Biochemist: How does the starting design, a 63-residue minibinder, sit on its target, a DUF5318 domain-containing protein from Actinomycetota?

Target: MGFSVGALRGGEQPQRGIVDHRLARRMLINQVRLGRISRTEVCDAHPELIRAARNVGTETAAECPICEESKLSIVTYVFGHRLPASGKCVSTAKEIRDLRRMLRKYGGEMTAYVVEACPECRWHHLLRIIPV

Starting binder: QNFGYDMTLDEVYAIFKGLQERLMRHVEILIRLNPGNKDLKEDLRAAKRAFRRLERIFRKGKQ

In silico complex, binder last:
């Protein structure tokens, strides 16, 4: 499931500026299924992404479209130059509210990256980029 | 219990640069396979804009 756009942006103009890559995801999966793109080319998640998926990811009901051996997990990263650590993998709604509150205080901006990952075969895909 | 997962600026940049470059590479392949698809071309433009925003944020974080 992961965080909704409303949870990340606080409700105002929730769709403005969002980049949605789900069409590219669907077409890429189809090319792998047709044998035109190899599994090894798309099952290449960074080891840190897989560790995040296992430790702080939100498991979904959706099966991995490539290996069909595991449920996909959603990992949400935030990145912004005014954040104390510049970037963070968030796992709770409280963390998002605290970060948004901090950004309002300092006049900063951040961007959320919503990523799915299969911890079994290392398929992954960037789903959405959400300016917060 | 998971309490969050802090990352250094370099780790954030490496992961997201990799994600953006991978996406752009695959969308370029998809465009080549589907040359009339306007939605894929918009996806590539959006991915390029997102990558430039990422680089700007990273550059500011290094100052």
């Amino acid at each position: 499931m992961g965080f909704s756009v409303g949870a990340l942006r606080g409700g105002e103009q929730p769709q403005r500026g969002i980049v949605d890559h789900r069409l590219a995801r669907r077409m890429l999966i189809n090319q792998v299924r047709l044998g035109r793109i190899s599994r090894t080319e798309v099952c290449d998640a960074h080891p840190e992404l897989i560790r995040a998926a296992r430790n702080v990811g939100t498991e979904t009901a959706a099966e991995c479209p490539i290996c069909e051996e595991s449920k996909l997990s959603i990992v949400t990263y935030v990145f912004g130059h005014r954040l104390p650590a510049s970037g963070k993998c968030v796992s709770t709604a409280k963390e998002i509210r605290d970060l948004r509150r901090m950004l309002r205080k300092y006049g900063g901006e951040m961007t959320a990256y919503v990523v799915e990952a299969c911890p079994e075969c290392r398929w992954h895909h960037l789903l959405r980029i959400i300016p917060v | 219990q998971n309490f969050g997962y802090d990352m250094t600026l370099d780790e954030v940049y490496a992961i997201f640069k990799g994600l953006q470059e991978r996406l752009m590479r695959h969308v370029e392949i998809l465009i080549r396979l589907n040359p009339g698809n306007k939605d894929l071309k918009e996806d590539l433009r959006a991915a390029k804009r997102a990558f430039r925003r990422l680089e700007r944020i990273f550059r500011k974080g290094k100052q």

Structural biologist: Its two helices cover the target's strand residues Tyr77, Phe79 and Tyr113 and a helical patch around Met27. All structures and binding effects here are computed predictions, not measurements.

Biochemist: How does mutating binder Tyr5 to Phe alter the interaction?

Structural biologist: The predicted interaction is essentially unaltered. This loop residue loses its hydrogen bonds to target Glu48 and Cys89 and rests against Arg51 and Ala52, suggesting those bonds are dispensable.

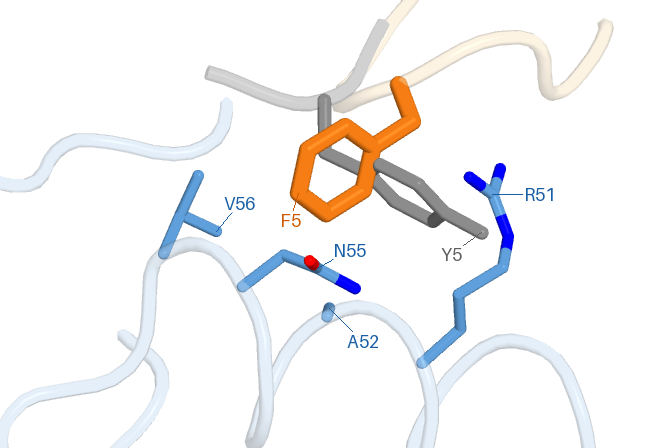
Tyr5 to Phe, with the old side chain gray, the new orange, and target Arg51, Ala52, Asn55 and Val56 blue. Each close-up shows one of several predicted models, with close polar atoms joined by dashes; the text goes by what most predictions agree on, which may be fewer bonds.

Biochemist: True or false: Ile29 to Val, in helix 1, costs binding.

Structural biologist: False; predicted binding is retained. Either side chain only grazes target Ile37, so the deleted carbon probably contributes little.

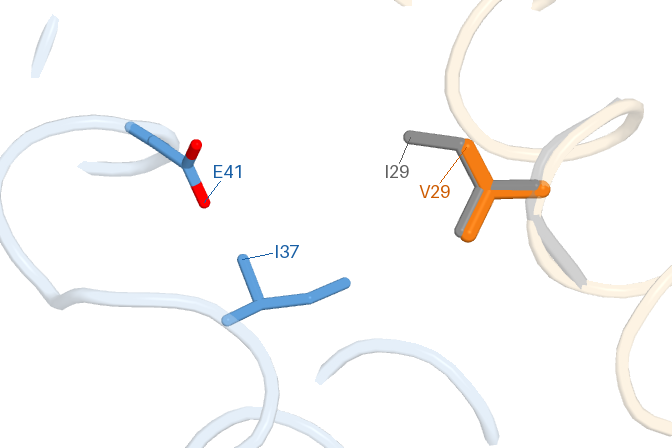
Ile29 to Val, near target Ile37 and Glu41.

Biochemist: Is Asp43 to Arg, in helix 2, positive, negative or null for affinity?

Structural biologist: Strongly negative, as modelled. Aspartate brushes target Asp20 and His21. Arginine hydrogen-bonds to Asp20's backbone, but binder Asp39 loses contact with target Leu23, among other losses. A long, positive side chain may fit poorly here.

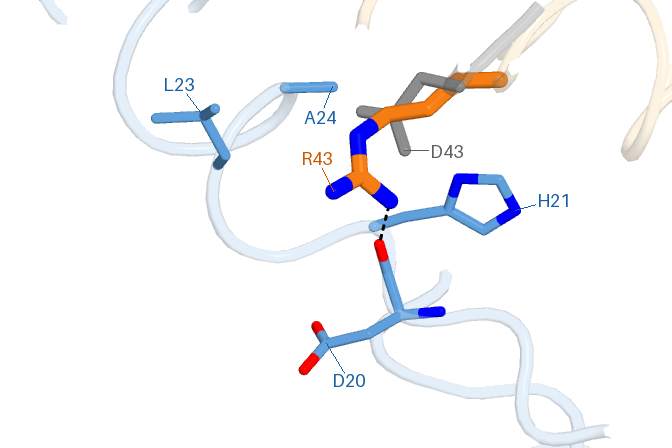
Asp43 to Arg, near target Asp20, His21 and Leu23.

Biochemist: What does Leu30 to Met, in helix 1, do to the interaction?

Structural biologist: The predicted interaction is diminished. Leucine nestles against target Ala24, Met27 and Leu28, whereas methionine lies against Met27 and Gln31. The branched shape seems to fill this patch better.

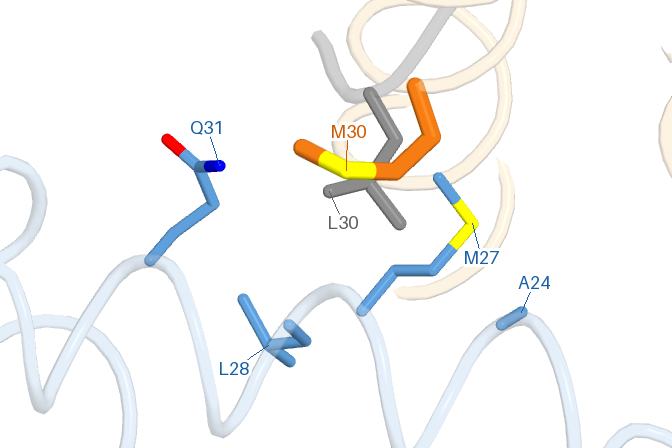
Leu30 to Met, among target Ala24, Met27, Leu28 and Gln31.

Biochemist: Would Gly4 to Ser, in the binder's opening loop, cost binding?

Structural biologist: No, binding is expected to hold. Glycine skims target Cys89 and Glu95, and serine finds no lasting partner.

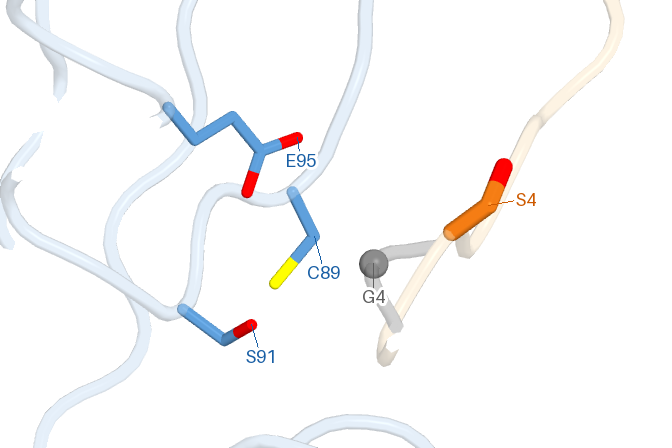
Gly4 to Ser, near target Cys89, Ser91 and Glu95.

Biochemist: How does Leu40 to Pro, in helix 2, rate for affinity?

Structural biologist: Strongly negative, by prediction. Leucine's contact with target Met27 disappears. Proline also lacks the backbone hydrogen that helices bond through, so it may distort this one.

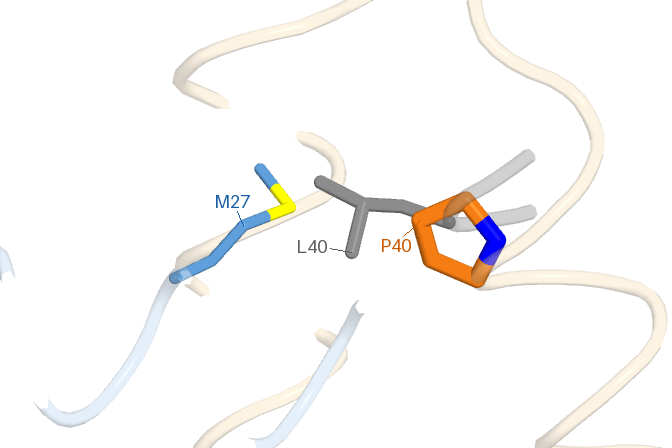
Leu40 to Pro, near target Met27.

Biochemist: How does binder Leu23 to Tyr, in helix 1, affect the interaction?

Structural biologist: It stays about level in the prediction. Tyrosine keeps leucine's packing against target His21 and adds a hydrogen bond to it, while contacts elsewhere come and go.

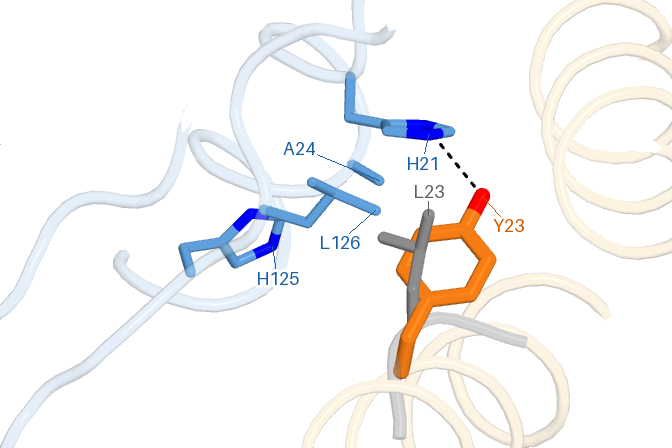
Leu23 to Tyr, near target His21, His125 and Leu126.

Biochemist: True or false: binder Leu23 to Ala sacrifices binding.

Structural biologist: False; predicted binding rises greatly, and this becomes the baseline. Alanine still touches target His21, while binder Gln20, Arg22 and Leu40 gain packing against target Ile129, Asp44 and Ala24, respectively. A small side chain may let the helices settle closer, though tyrosine's tolerance shows that size alone is no explanation.

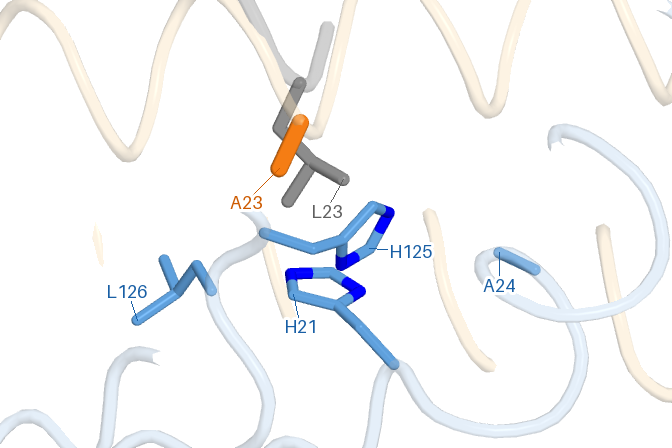
Leu23 to Ala, near target His21, His125 and Leu126.

Biochemist: Rate Leu54 to Phe, in helix 2, for affinity.

Structural biologist: Most likely null, as computed. The ring keeps leucine's contact with target Phe79 and reaches Tyr113, but binder Gln20 loses its hydrogen bond to that tyrosine, perhaps cancelling any gain.

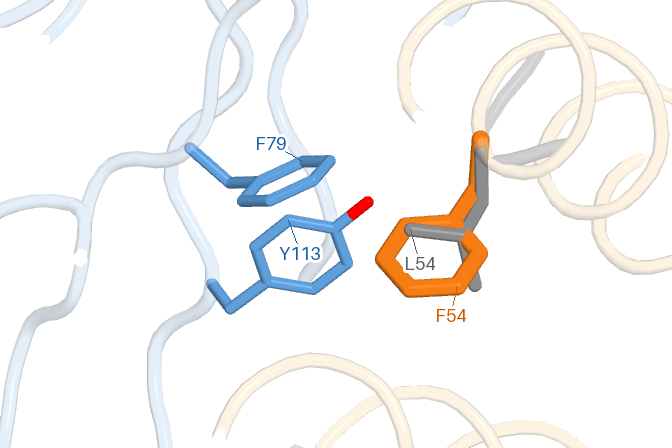
Leu54 to Phe, beside target Phe79 and Tyr113.

Biochemist: How does Val27 to His, in helix 1, change the interaction?

Structural biologist: The modelled interaction weakens. Histidine presses on target His21 and Ala24, which valine hardly reaches, but binder Ala23 loses its His21 contact. The ring may disturb the baseline's fit.

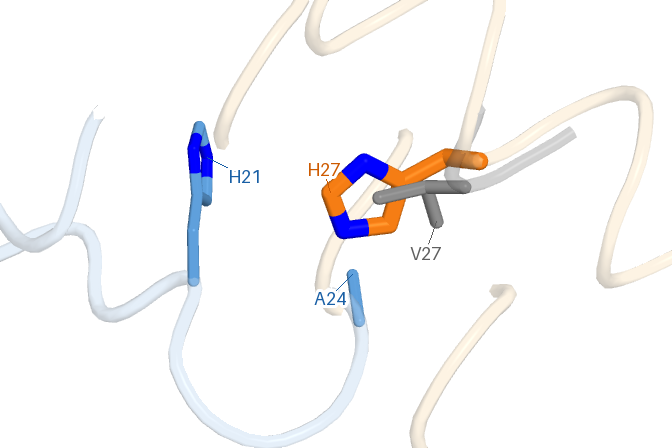
Val27 to His, beside target His21 and Ala24.

Biochemist: Does binder Tyr5 to Gly cost binding?

Structural biologist: No, predicted binding is retained. In this baseline the tyrosine leans on target Arg51. Glycine makes no stable contact, again suggesting this side chain matters little.

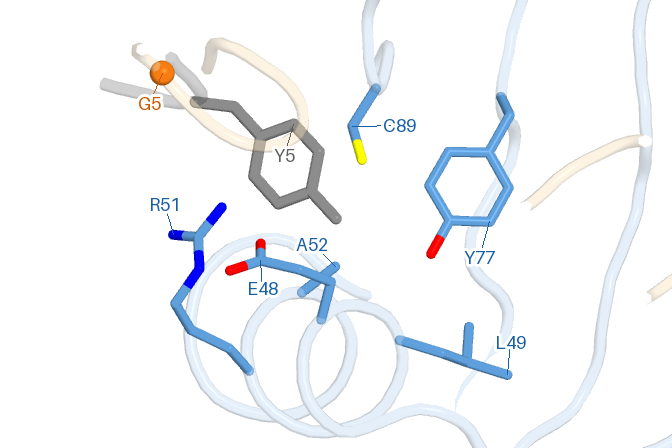
Tyr5 to Gly, near target Glu48, Arg51 and Ala52.

Biochemist: Positive, negative or null: Gln20 to Leu, in helix 1?

Structural biologist: Sharply negative for predicted affinity. Glutamine hydrogen-bonds to target Tyr113 and packs against it and Ile129. Leucine cannot form that bond and scarcely meets either residue. Binder Ala23 and Asp43 also lose their contacts with target His21, so glutamine may help position both helices.

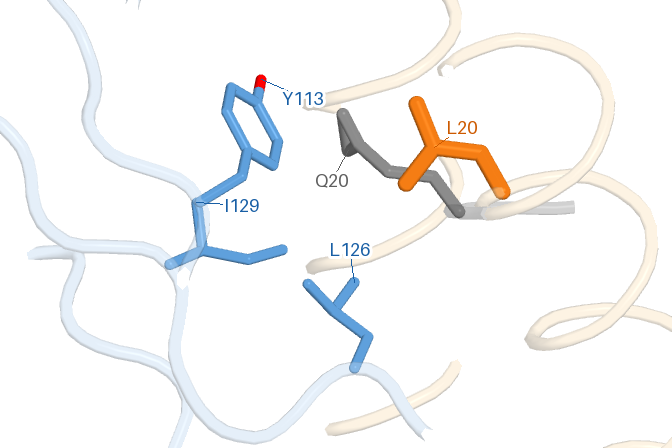
Gln20 to Leu, near target Tyr113, Leu126 and Ile129.

Biochemist: What happens to the interaction with Ile57 to Glu, in helix 2?

Structural biologist: Little change is predicted. Glutamate stays against target Phe79 and trades packing with Gly80, His81 and Glu109 for a hydrogen bond to His81, apparently an even exchange.

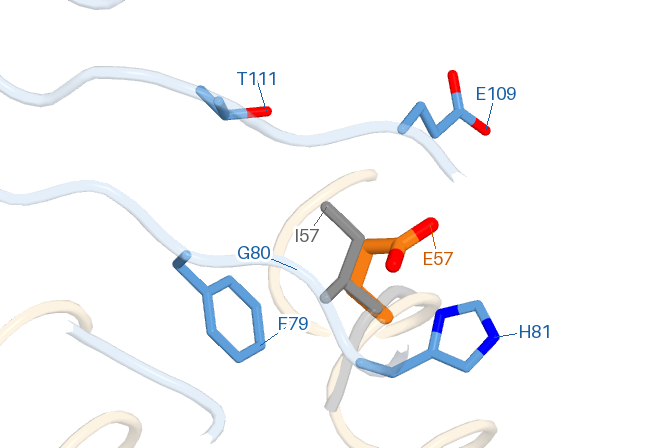
Ile57 to Glu, near target Phe79, His81 and Glu109.

Biochemist: True or false: Gly61 to Gln, late in helix 2, loses binding.

Structural biologist: False; computed binding holds. Glycine grazes target His81, while glutamine hydrogen-bonds to the backbone of target Arg82. At the rim, water may compete with such a bond.

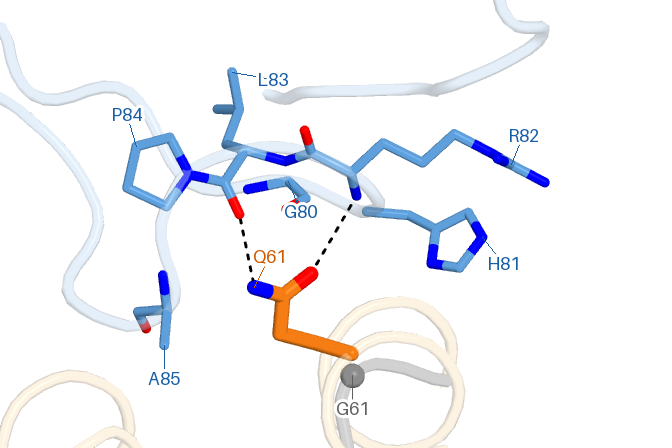
Gly61 to Gln, near target His81 and Arg82.

Biochemist: How would you rate Leu9 to Arg, in helix 1?

Structural biologist: Null for expected affinity. Packing against target Phe79 and Ser86 fades, along with a backbone hydrogen bond to Ser86. The contacts don't explain why this step is tolerated.

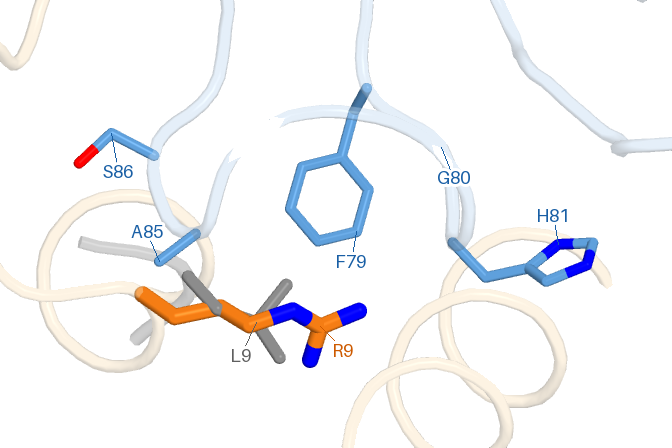
Leu9 to Arg, near target Phe79 and Ser86.

Biochemist: How does Ile15 to Phe, in helix 1, alter the interaction?

Structural biologist: The predicted interaction is enhanced, and the mutation joins Ala23 in the baseline. Phenylalanine keeps isoleucine's contacts with target His46 and Glu48 and extends to Leu49 and Tyr77. Its ring probably covers hydrophobic surface that isoleucine leaves open.

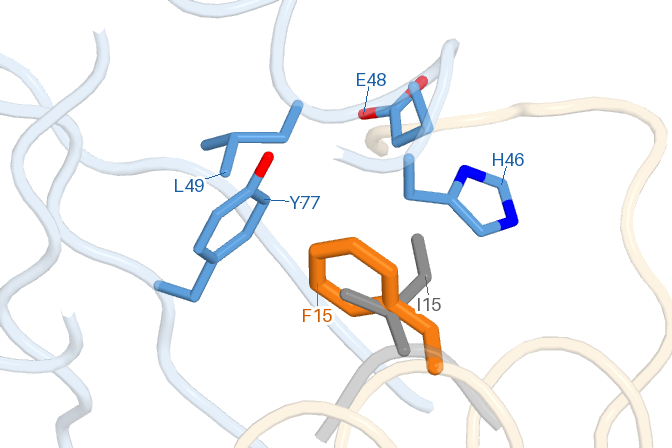
Ile15 to Phe, among target His46, Glu48, Leu49 and Tyr77.

Biochemist: Would binder Asp43 to Glu give up any binding?

Structural biologist: No, modelled binding is about the same. Both acids hydrogen-bond to target His21, and glutamate also packs against it. Given arginine's result on an earlier baseline, an acid seems to suit this spot.

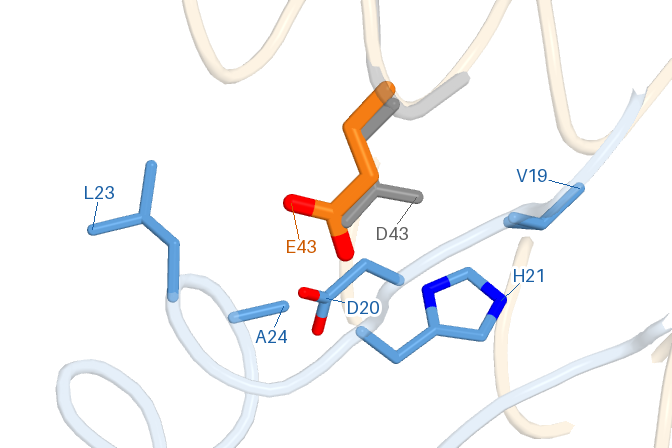
Asp43 to Glu, near target Asp20 and His21.

Biochemist: Rate binder Ile57 to Leu for affinity.

Structural biologist: Null, the predictions suggest. Leucine keeps target Phe79 and Glu109 but lets go of Gly80, His81 and Met110. All three side chains seen here reach Phe79, which may be enough.

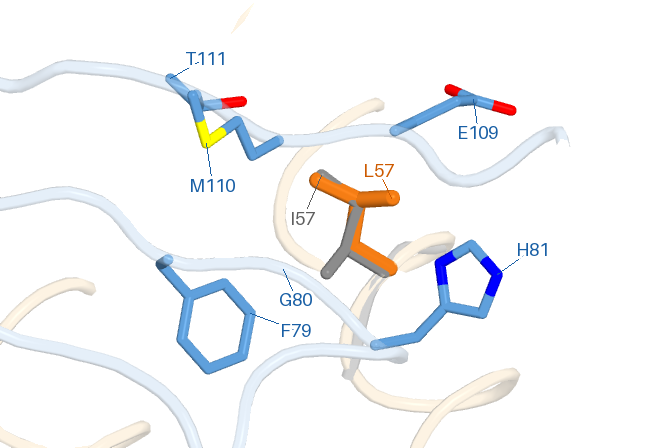
Ile57 to Leu, near target Phe79, Glu109 and Met110.

Biochemist: Which design ranks best overall?

Structural biologist: The one combining Leu23 to Ala with Ile15 to Phe. It is predicted to bind far better than the start, with a confidently modelled interface.

Its sequence: QNFGYDMTLDEVYAFFKGLQERAMRHVEILIRLNPGNKDLKEDLRAAKRAFRRLERIFRKGKQ

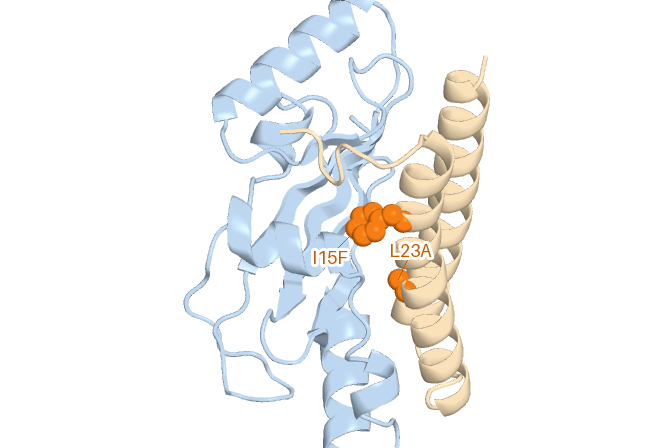
The whole complex, with the target pale blue, the binder pale orange, and binder Phe15 and Ala23 as orange spheres.

Biochemist: So what does this target want from a binder?

Structural biologist: In helix 1, the predictions favor an aromatic ring at 15 reaching target Leu49 and Tyr77, glutamine at 20 bonding to target Tyr113, alanine at 23 against target His21, and leucine at 30 on the target's Met27 patch. In helix 2, they favor leucine at 40 on that same patch and an acid at 43 facing target His21. Binder Phe16, Arg22 and Arg53 also make extensive contacts, though no step tests them.

Binder positions 4, 5, 9, 29, 54, 57 and 61 tolerate the mutations tried. The predictions argue against leucine at 20, histidine at 27, methionine at 30, proline at 40 and arginine at 43, and suggest judging any new contact by what its neighbours lose.